Reading a nanobody interface on a fungal A/B barrel protein

The starting design is a nanobody that sits against the end of a helix on its target, and along the loop and strand that follow. The target is a stress-response A/B barrel domain-containing protein from Sordariomycetes, possibly just one domain of it. All structures here are predictions, and every effect on binding is a computed judgment of the interface rather than a measurement.

Target: MATRIHRVTLFKIPKPEDQTKLIEQYKVLLATNSKDGKPYILSLTAGIAEQDQRSQGFTVVSKTEFASIDDMRYFDDECKAHQDVKAFVSKSLTVEGVMTVYFTPGVSGGASP

Starting nanobody: QVQLVESGGGLVQPGGRLRLSCAASGFGSSLGIIQWYRQSPGTERELVAAIKWTEDDTDYGDSVKGRFTISRDNAKTTVYLEMNSLKPEDTATYYCSAIKDWQLYWGRGTQVTVSS

Co-folded model of the target and the binder:
Amino acid sequence: MATRIHRVTLFKIPKPEDQTKLIEQYKVLLATNSKDGKPYILSLTAGIAEQDQRSQGFTVVSKTEFASIDDMRYFDDECKAHQDVKAFVSKSLTVEGVMTVYFTPGVSGGASP
Amino acid sequence: QVQLVESGGGLVQPGGRLRLSCAASGFGSSLGIIQWYRQSPGTERELVAAIKWTEDDTDYGDSVKGRFTISRDNAKTTVYLEMNSLKPEDTATYYCSAIKDWQLYWGRGTQVTVSS
Repeated sequence: MATRIHRVTLFKIPKPEDQTKLIEQYKVLLATNSKDGKPYILSLTAGIAEQDQRSQGFTVVSKTEFASIDDMRYFDDECKAHQDVKAFVSKSLTVEGVMTVYFTPGVSGGASP
Repeated sequence: QVQLVESGGGLVQPGGRLRLSCAASGFGSSLGIIQWYRQSPGTERELVAAIKWTEDDTDYGDSVKGRFTISRDNAKTTVYLEMNSLKPEDTATYYCSAIKDWQLYWGRGTQVTVSS
């Protein structure tokens, strides 16, 4: 199996209405992402964090997966659908913090469905 | 280079007023919401006010509603915080911030001290 690049972004977005607006933007990203005329994001999951004292103020998470580092760099730098999400966040949402990490899994697996 | 520069802080008596400025540069057409935060020693920072650059939408922290007003001057690329009826509890370093390209930018801060 080809190893995917995994990418996680966590947001400190204190207002619940802003959290919902960001989720709506991720739905648009899922529907419209394109590289060379084709969808290229292999997996996109985004959600509002449940209440948990360990969350340290982080309220929204997104996780994306790509076939290669080149696809992730395209996502970061060139993808219009992703640029639209970035612009929306910077112009419309109150954000207290943002953290992004990416990785190749050191372990992968799980119980069979 | 993206830069946020606060000014206008100082020493003022209780009941007084101050006007803080946040001059933004290097954001180009990406400038969106600008936020004011404050922090006193030994406390967590707190949201004071926010204004959208392209809309007249504003937001205020509960402790300052009715006393502080945020506004903007597009020609100068500057956001203002008009602070009235100042209290000793308003003593803090005031920072402006904005987000660009998933990075949160901060100014160096300006000190406001409310004391006799």

Numbering runs sequentially along each chain, with no antibody scheme. From the nanobody's CDR1, I33 and Q35 hydrogen-bond to the backbone of target S90 and V95, respectively. From CDR2, K52 rests on target S92 and D59 pairs with target K15. In CDR3, W102 lies against target F11, V85, K86 and V89 and hydrogen-bonds to H82, while the nanobody's I99, D101 and L104 add contacts nearby. This design is the current lead until a mutant beats it, and each mutant is made from and compared with the current lead.

What does K52R do in CDR2? The mutant is predicted to bind worse. The lysine rests on target S92, close to the like charge of target K21, whereas with arginine the model finds no dependable placement for the nanobody. Arginine keeps the charge but ends in a broader, flat group that may fit this spot poorly.

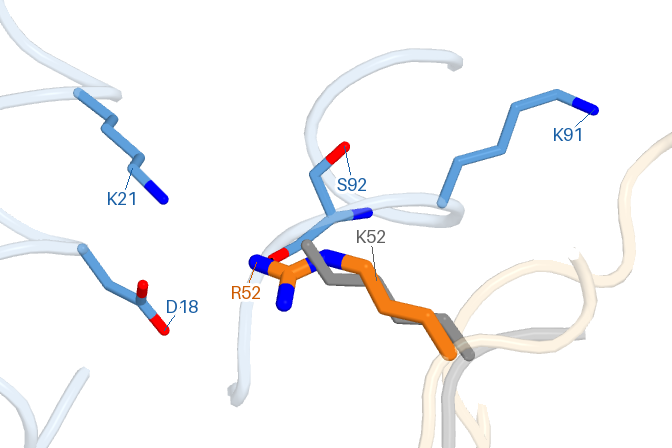
K52R near target D18, K21, K91 and S92, with the old side chain gray, the new one orange and target residues blue. In every panel, a dashed line is a polar contact in that particular model; some don't hold up in repeat predictions, and the text doesn't count them.

How does I99V, in CDR3, compare? Predicted binding is essentially unchanged. Isoleucine touches target V89, S90 and V95, and valine, one carbon smaller, keeps S90 and V95. The contact with V89 seems dispensable, but nothing is gained and I99 stays.

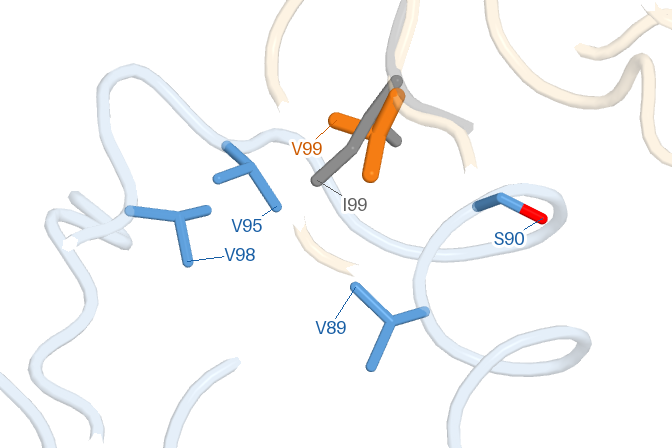
I99V with target V89, S90, V95 and V98.

What follows from D101Y, further along CDR3? Predicted binding is reduced. The aspartate forms a salt bridge with target K86, and the tyrosine mutant has no reliable pose. A large neutral ring cannot replace that charge pairing, which is a likely reason.

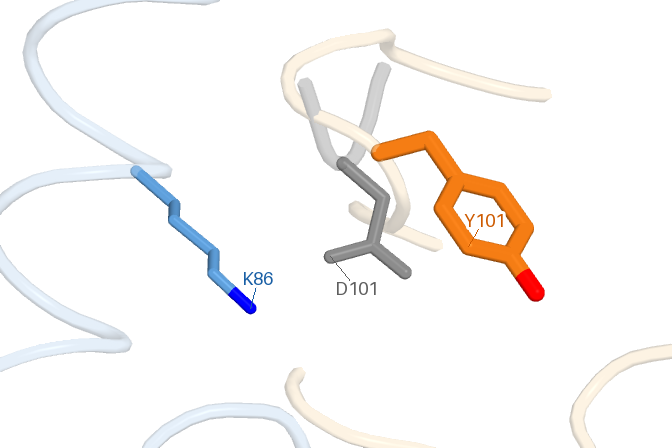
D101Y with target K86.

And if the edit is K52L? The nanobody is predicted to bind more weakly, and its position becomes uncertain. Leucine removes the like charge near target K21, evidently to no net benefit. Since arginine also fares worse, lysine's slender, flexible shape may be what suits the space by target S92, though the contacts do not settle this.

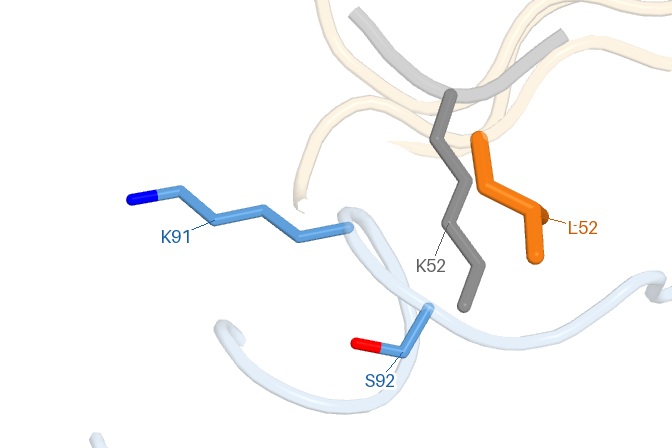
K52L overlaid on the earlier design's pose, with target K91 and S92.

What happens with I99H? By the model, this mutant is less likely to bind, and no firm pose emerges. The site is flanked by target V89 and V95 and accepts either isoleucine or valine. It therefore appears to prefer a branched hydrocarbon to histidine's polar ring.

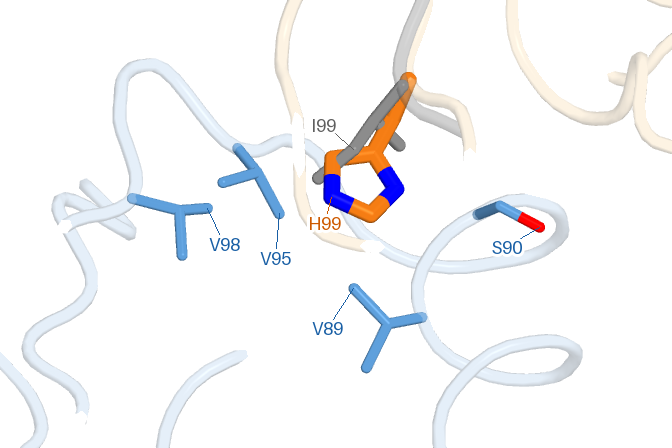
I99H with target V89, S90, V95 and V98.

How does T54D fare in CDR2? It is predicted to bind better. Threonine has no consistent contact with the target, while aspartate forms a salt bridge with target K91 near the helix end. Giving that exposed lysine an opposite charge plausibly explains the gain, and this mutant becomes the current lead.

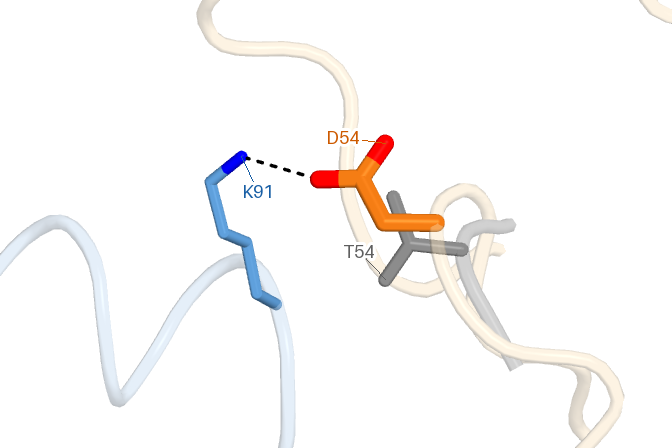
T54D with target K91.

What is the effect of L104V, in CDR3? Predicted binding is greatly improved. In the current lead, leucine lies against target V95 and E96; valine keeps both and adds G97. Elsewhere, the nanobody's framework residues L47 and W106 come to touch target K15 and E96, respectively, although its D59 now sits near the like charge of target E17. The shorter side chain may let the nanobody settle closer to the strand. The edit joins T54D in the current lead.

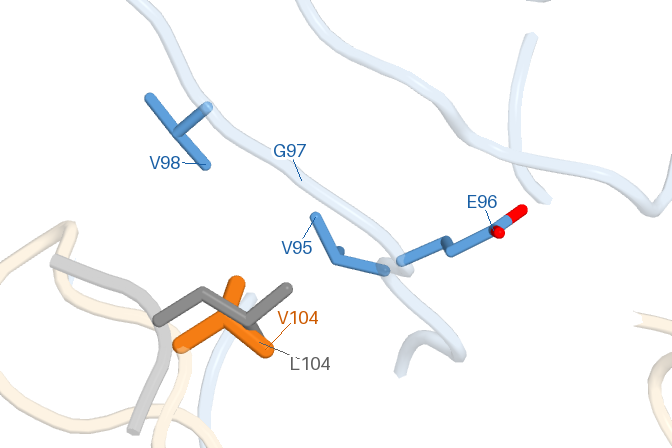
L104V with target V95, E96, G97 and V98.

What about D101P? This mutant is predicted to bind far worse, with no trustworthy pose. Like tyrosine, proline gives up the salt bridge to target K86, which suggests that the charge matters. Proline also restricts the backbone and could distort CDR3 right beside the nanobody's W102.

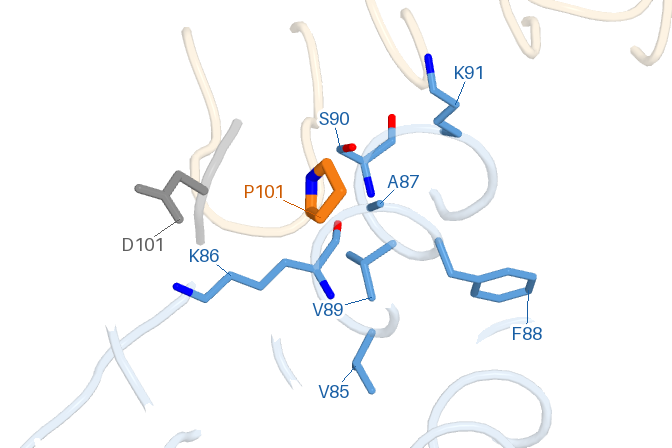
D101P overlaid on the earlier design's pose, with target residues V85 through K91.

What does Q35E do in CDR1? Predicted binding falls sharply, and the model cannot place the nanobody with confidence. Glutamine lies on target T94 and hydrogen-bonds to the backbone of V95. Glutamate has nearly the same shape, but it cannot donate a hydrogen bond and brings a charge that may be costly to bury against this loop.

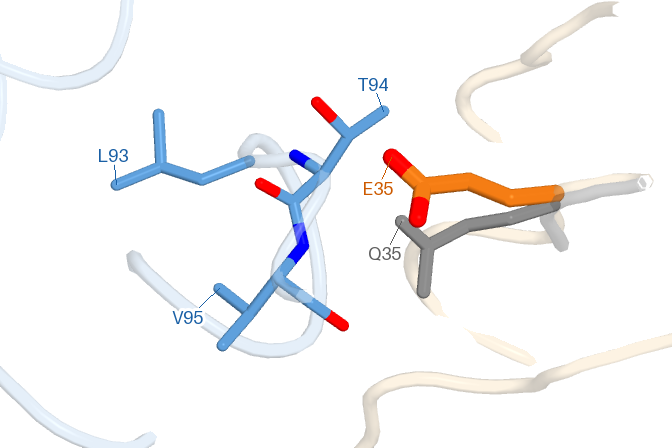
Q35E overlaid on the earlier design's pose, with target L93, T94 and V95.

Where does I33A, also in CDR1, leave the design? Predicted binding is about the same. Alanine loses isoleucine's packing on target K91 and L93 but keeps the bond to S90, which runs from backbone to backbone. The surrounding interface shifts as well. The nanobody's K52 gains a salt bridge with target D18, its W53 touches and hydrogen-bonds to target K91, and its D59 is no longer near target E17. Meanwhile, its Q35 loses the bond to target V95, and its L47 leaves target K15. Gains and losses may cancel, and I33 is retained.

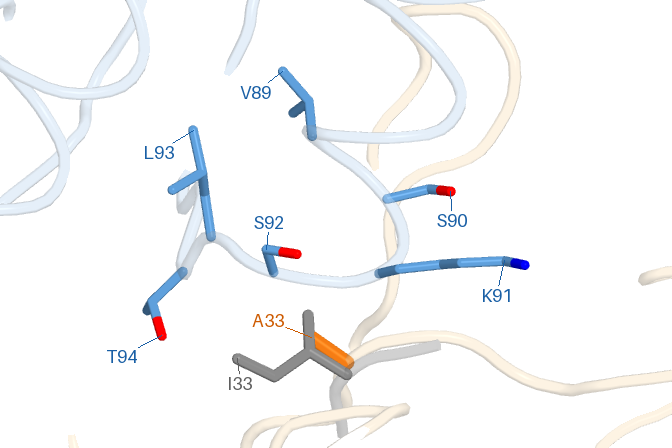
I33A with target residues V89 through T94.

How does the interface respond to V104K? The mutant is much less likely to bind, by the model. Valine fits against target V95, E96 and G97, but lysine yields no dependable pose. Although a positive charge might seem a match for target E96, a long, charged side chain probably suits this close approach to the strand poorly.

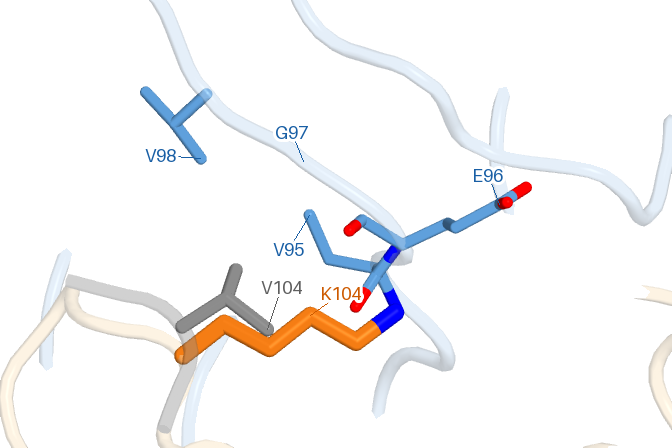
V104K overlaid on the earlier design's pose, with target V95, E96, G97 and V98.

What comes of Q35I? It is predicted to bind far more weakly, without a settled pose. Isoleucine could in principle lie on target T94, but its side chain cannot hydrogen-bond to V95. Together with the glutamate result, this points to a need for a neutral polar group. The bond itself may not be the whole explanation, since I33A loses it at no net cost.

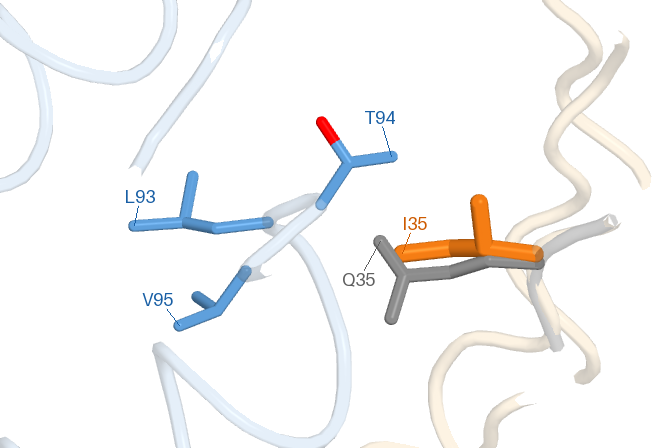
Q35I overlaid on the earlier design's pose, with target L93, T94 and V95.

What changes with G32L, in CDR1? The nanobody is predicted to bind more tightly. Glycine only grazes target S90 and K91, whereas leucine packs against S90. The nanobody's I99 also trades its packing on that serine for a backbone hydrogen bond to it. Covering more of the helix end probably helps, and the edit is carried into the current lead.

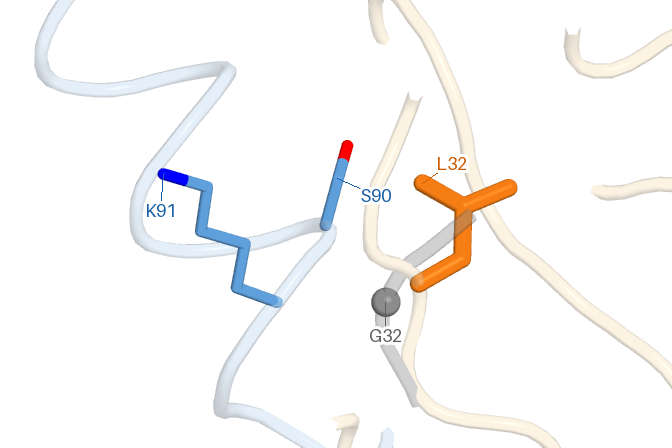
G32L with target S90 and K91.

How does V104S turn out? Predicted binding is greatly reduced, and the pose becomes unreliable. In the current lead, valine packs on target E96 and G97; serine is smaller and polar, with little nonpolar surface to offer them. With leucine, lysine and serine all behind valine, the site seems to want a side chain that is both compact and hydrophobic.

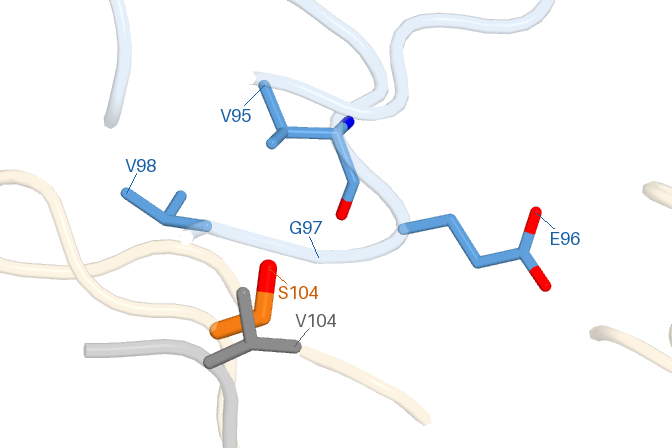
V104S overlaid on the earlier design's pose, with target V95, E96, G97 and V98.

What does I33L bring? This mutant is predicted to bind better. Isoleucine now touches target K91, L93 and T94, and leucine keeps these and the backbone bond to S90 while also reaching S92. The two are the same size, so leucine's more distant branch point may simply follow the target surface better. Alanine's result suggests that such packing is a refinement rather than a requirement. The current lead takes on this edit.

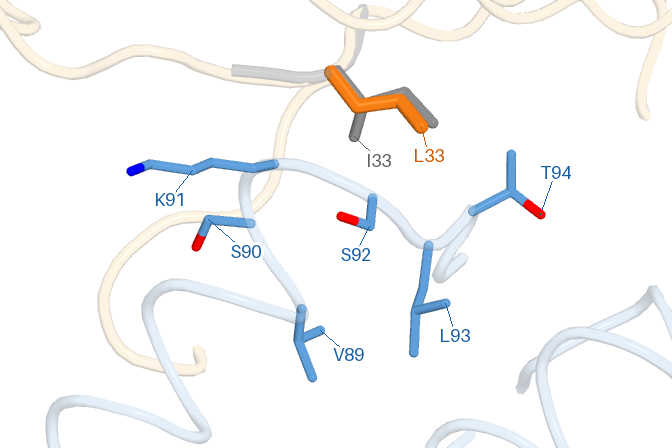
I33L with target residues V89 through T94.

What is the result of K100N, in CDR3? The mutant is predicted to bind much worse, and the model finds no convincing pose. The lysine only brushes target S90, so its contacts do not explain the loss. It may help hold CDR3 in shape, but that is conjecture.

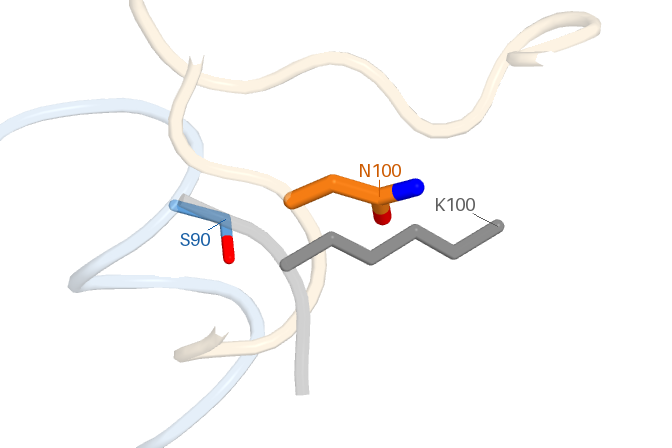
K100N overlaid on the earlier design's pose, with target S90.

The best design overall is G32L/I33L/T54D/L104V. It is predicted to bind far better than the start, with a confidently modelled interface. The salt bridge from its D54 to target K91 is not among its final contacts, so that pairing may not persist; its L31 and L33 lie against that lysine.

Final nanobody: QVQLVESGGGLVQPGGRLRLSCAASGFGSSLLLIQWYRQSPGTERELVAAIKWDEDDTDYGDSVKGRFTISRDNAKTTVYLEMNSLKPEDTATYYCSAIKDWQVYWGRGTQVTVSS

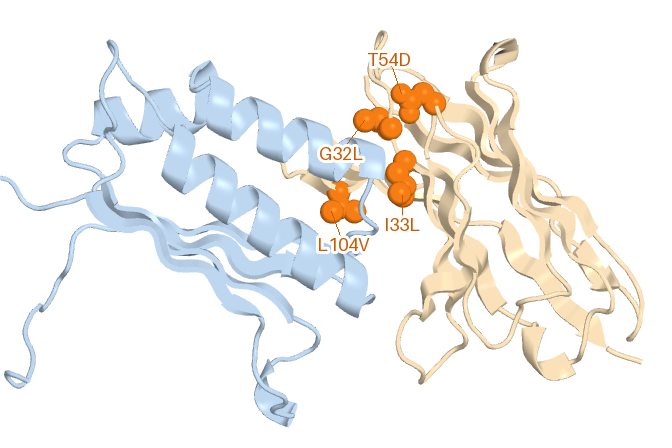
The whole final complex, with the target pale blue, the nanobody pale orange and the side chains that differ from the start as orange spheres.

For this target, the predictions favor a binder that follows the stretch from V85 to G97, combining close hydrophobic fit with well-placed polar groups. They favor leucines at nanobody positions 32 and 33 over the helix end, neutral glutamine at 35 against target T94 and V95, and isoleucine or valine at 99 beside target V95. Compact valine at 104, against target E96 and G97, gives the largest predicted gain. Aspartate is favored at 101, opposite target K86, and at 54, near target K91. The nanobody's W102, on the patch around target F11, and D59, paired with target K15, also carry contacts, but neither is tested by an edit.

The predictions argue against removing the charge at nanobody position 101, making 35 acidic or purely hydrophobic, putting a polar ring at 99, or placing a long or polar side chain at 104. They also favor keeping the lysines at 52 and 100, where the replacements tried reduce predicted binding even though the visible contacts are modest.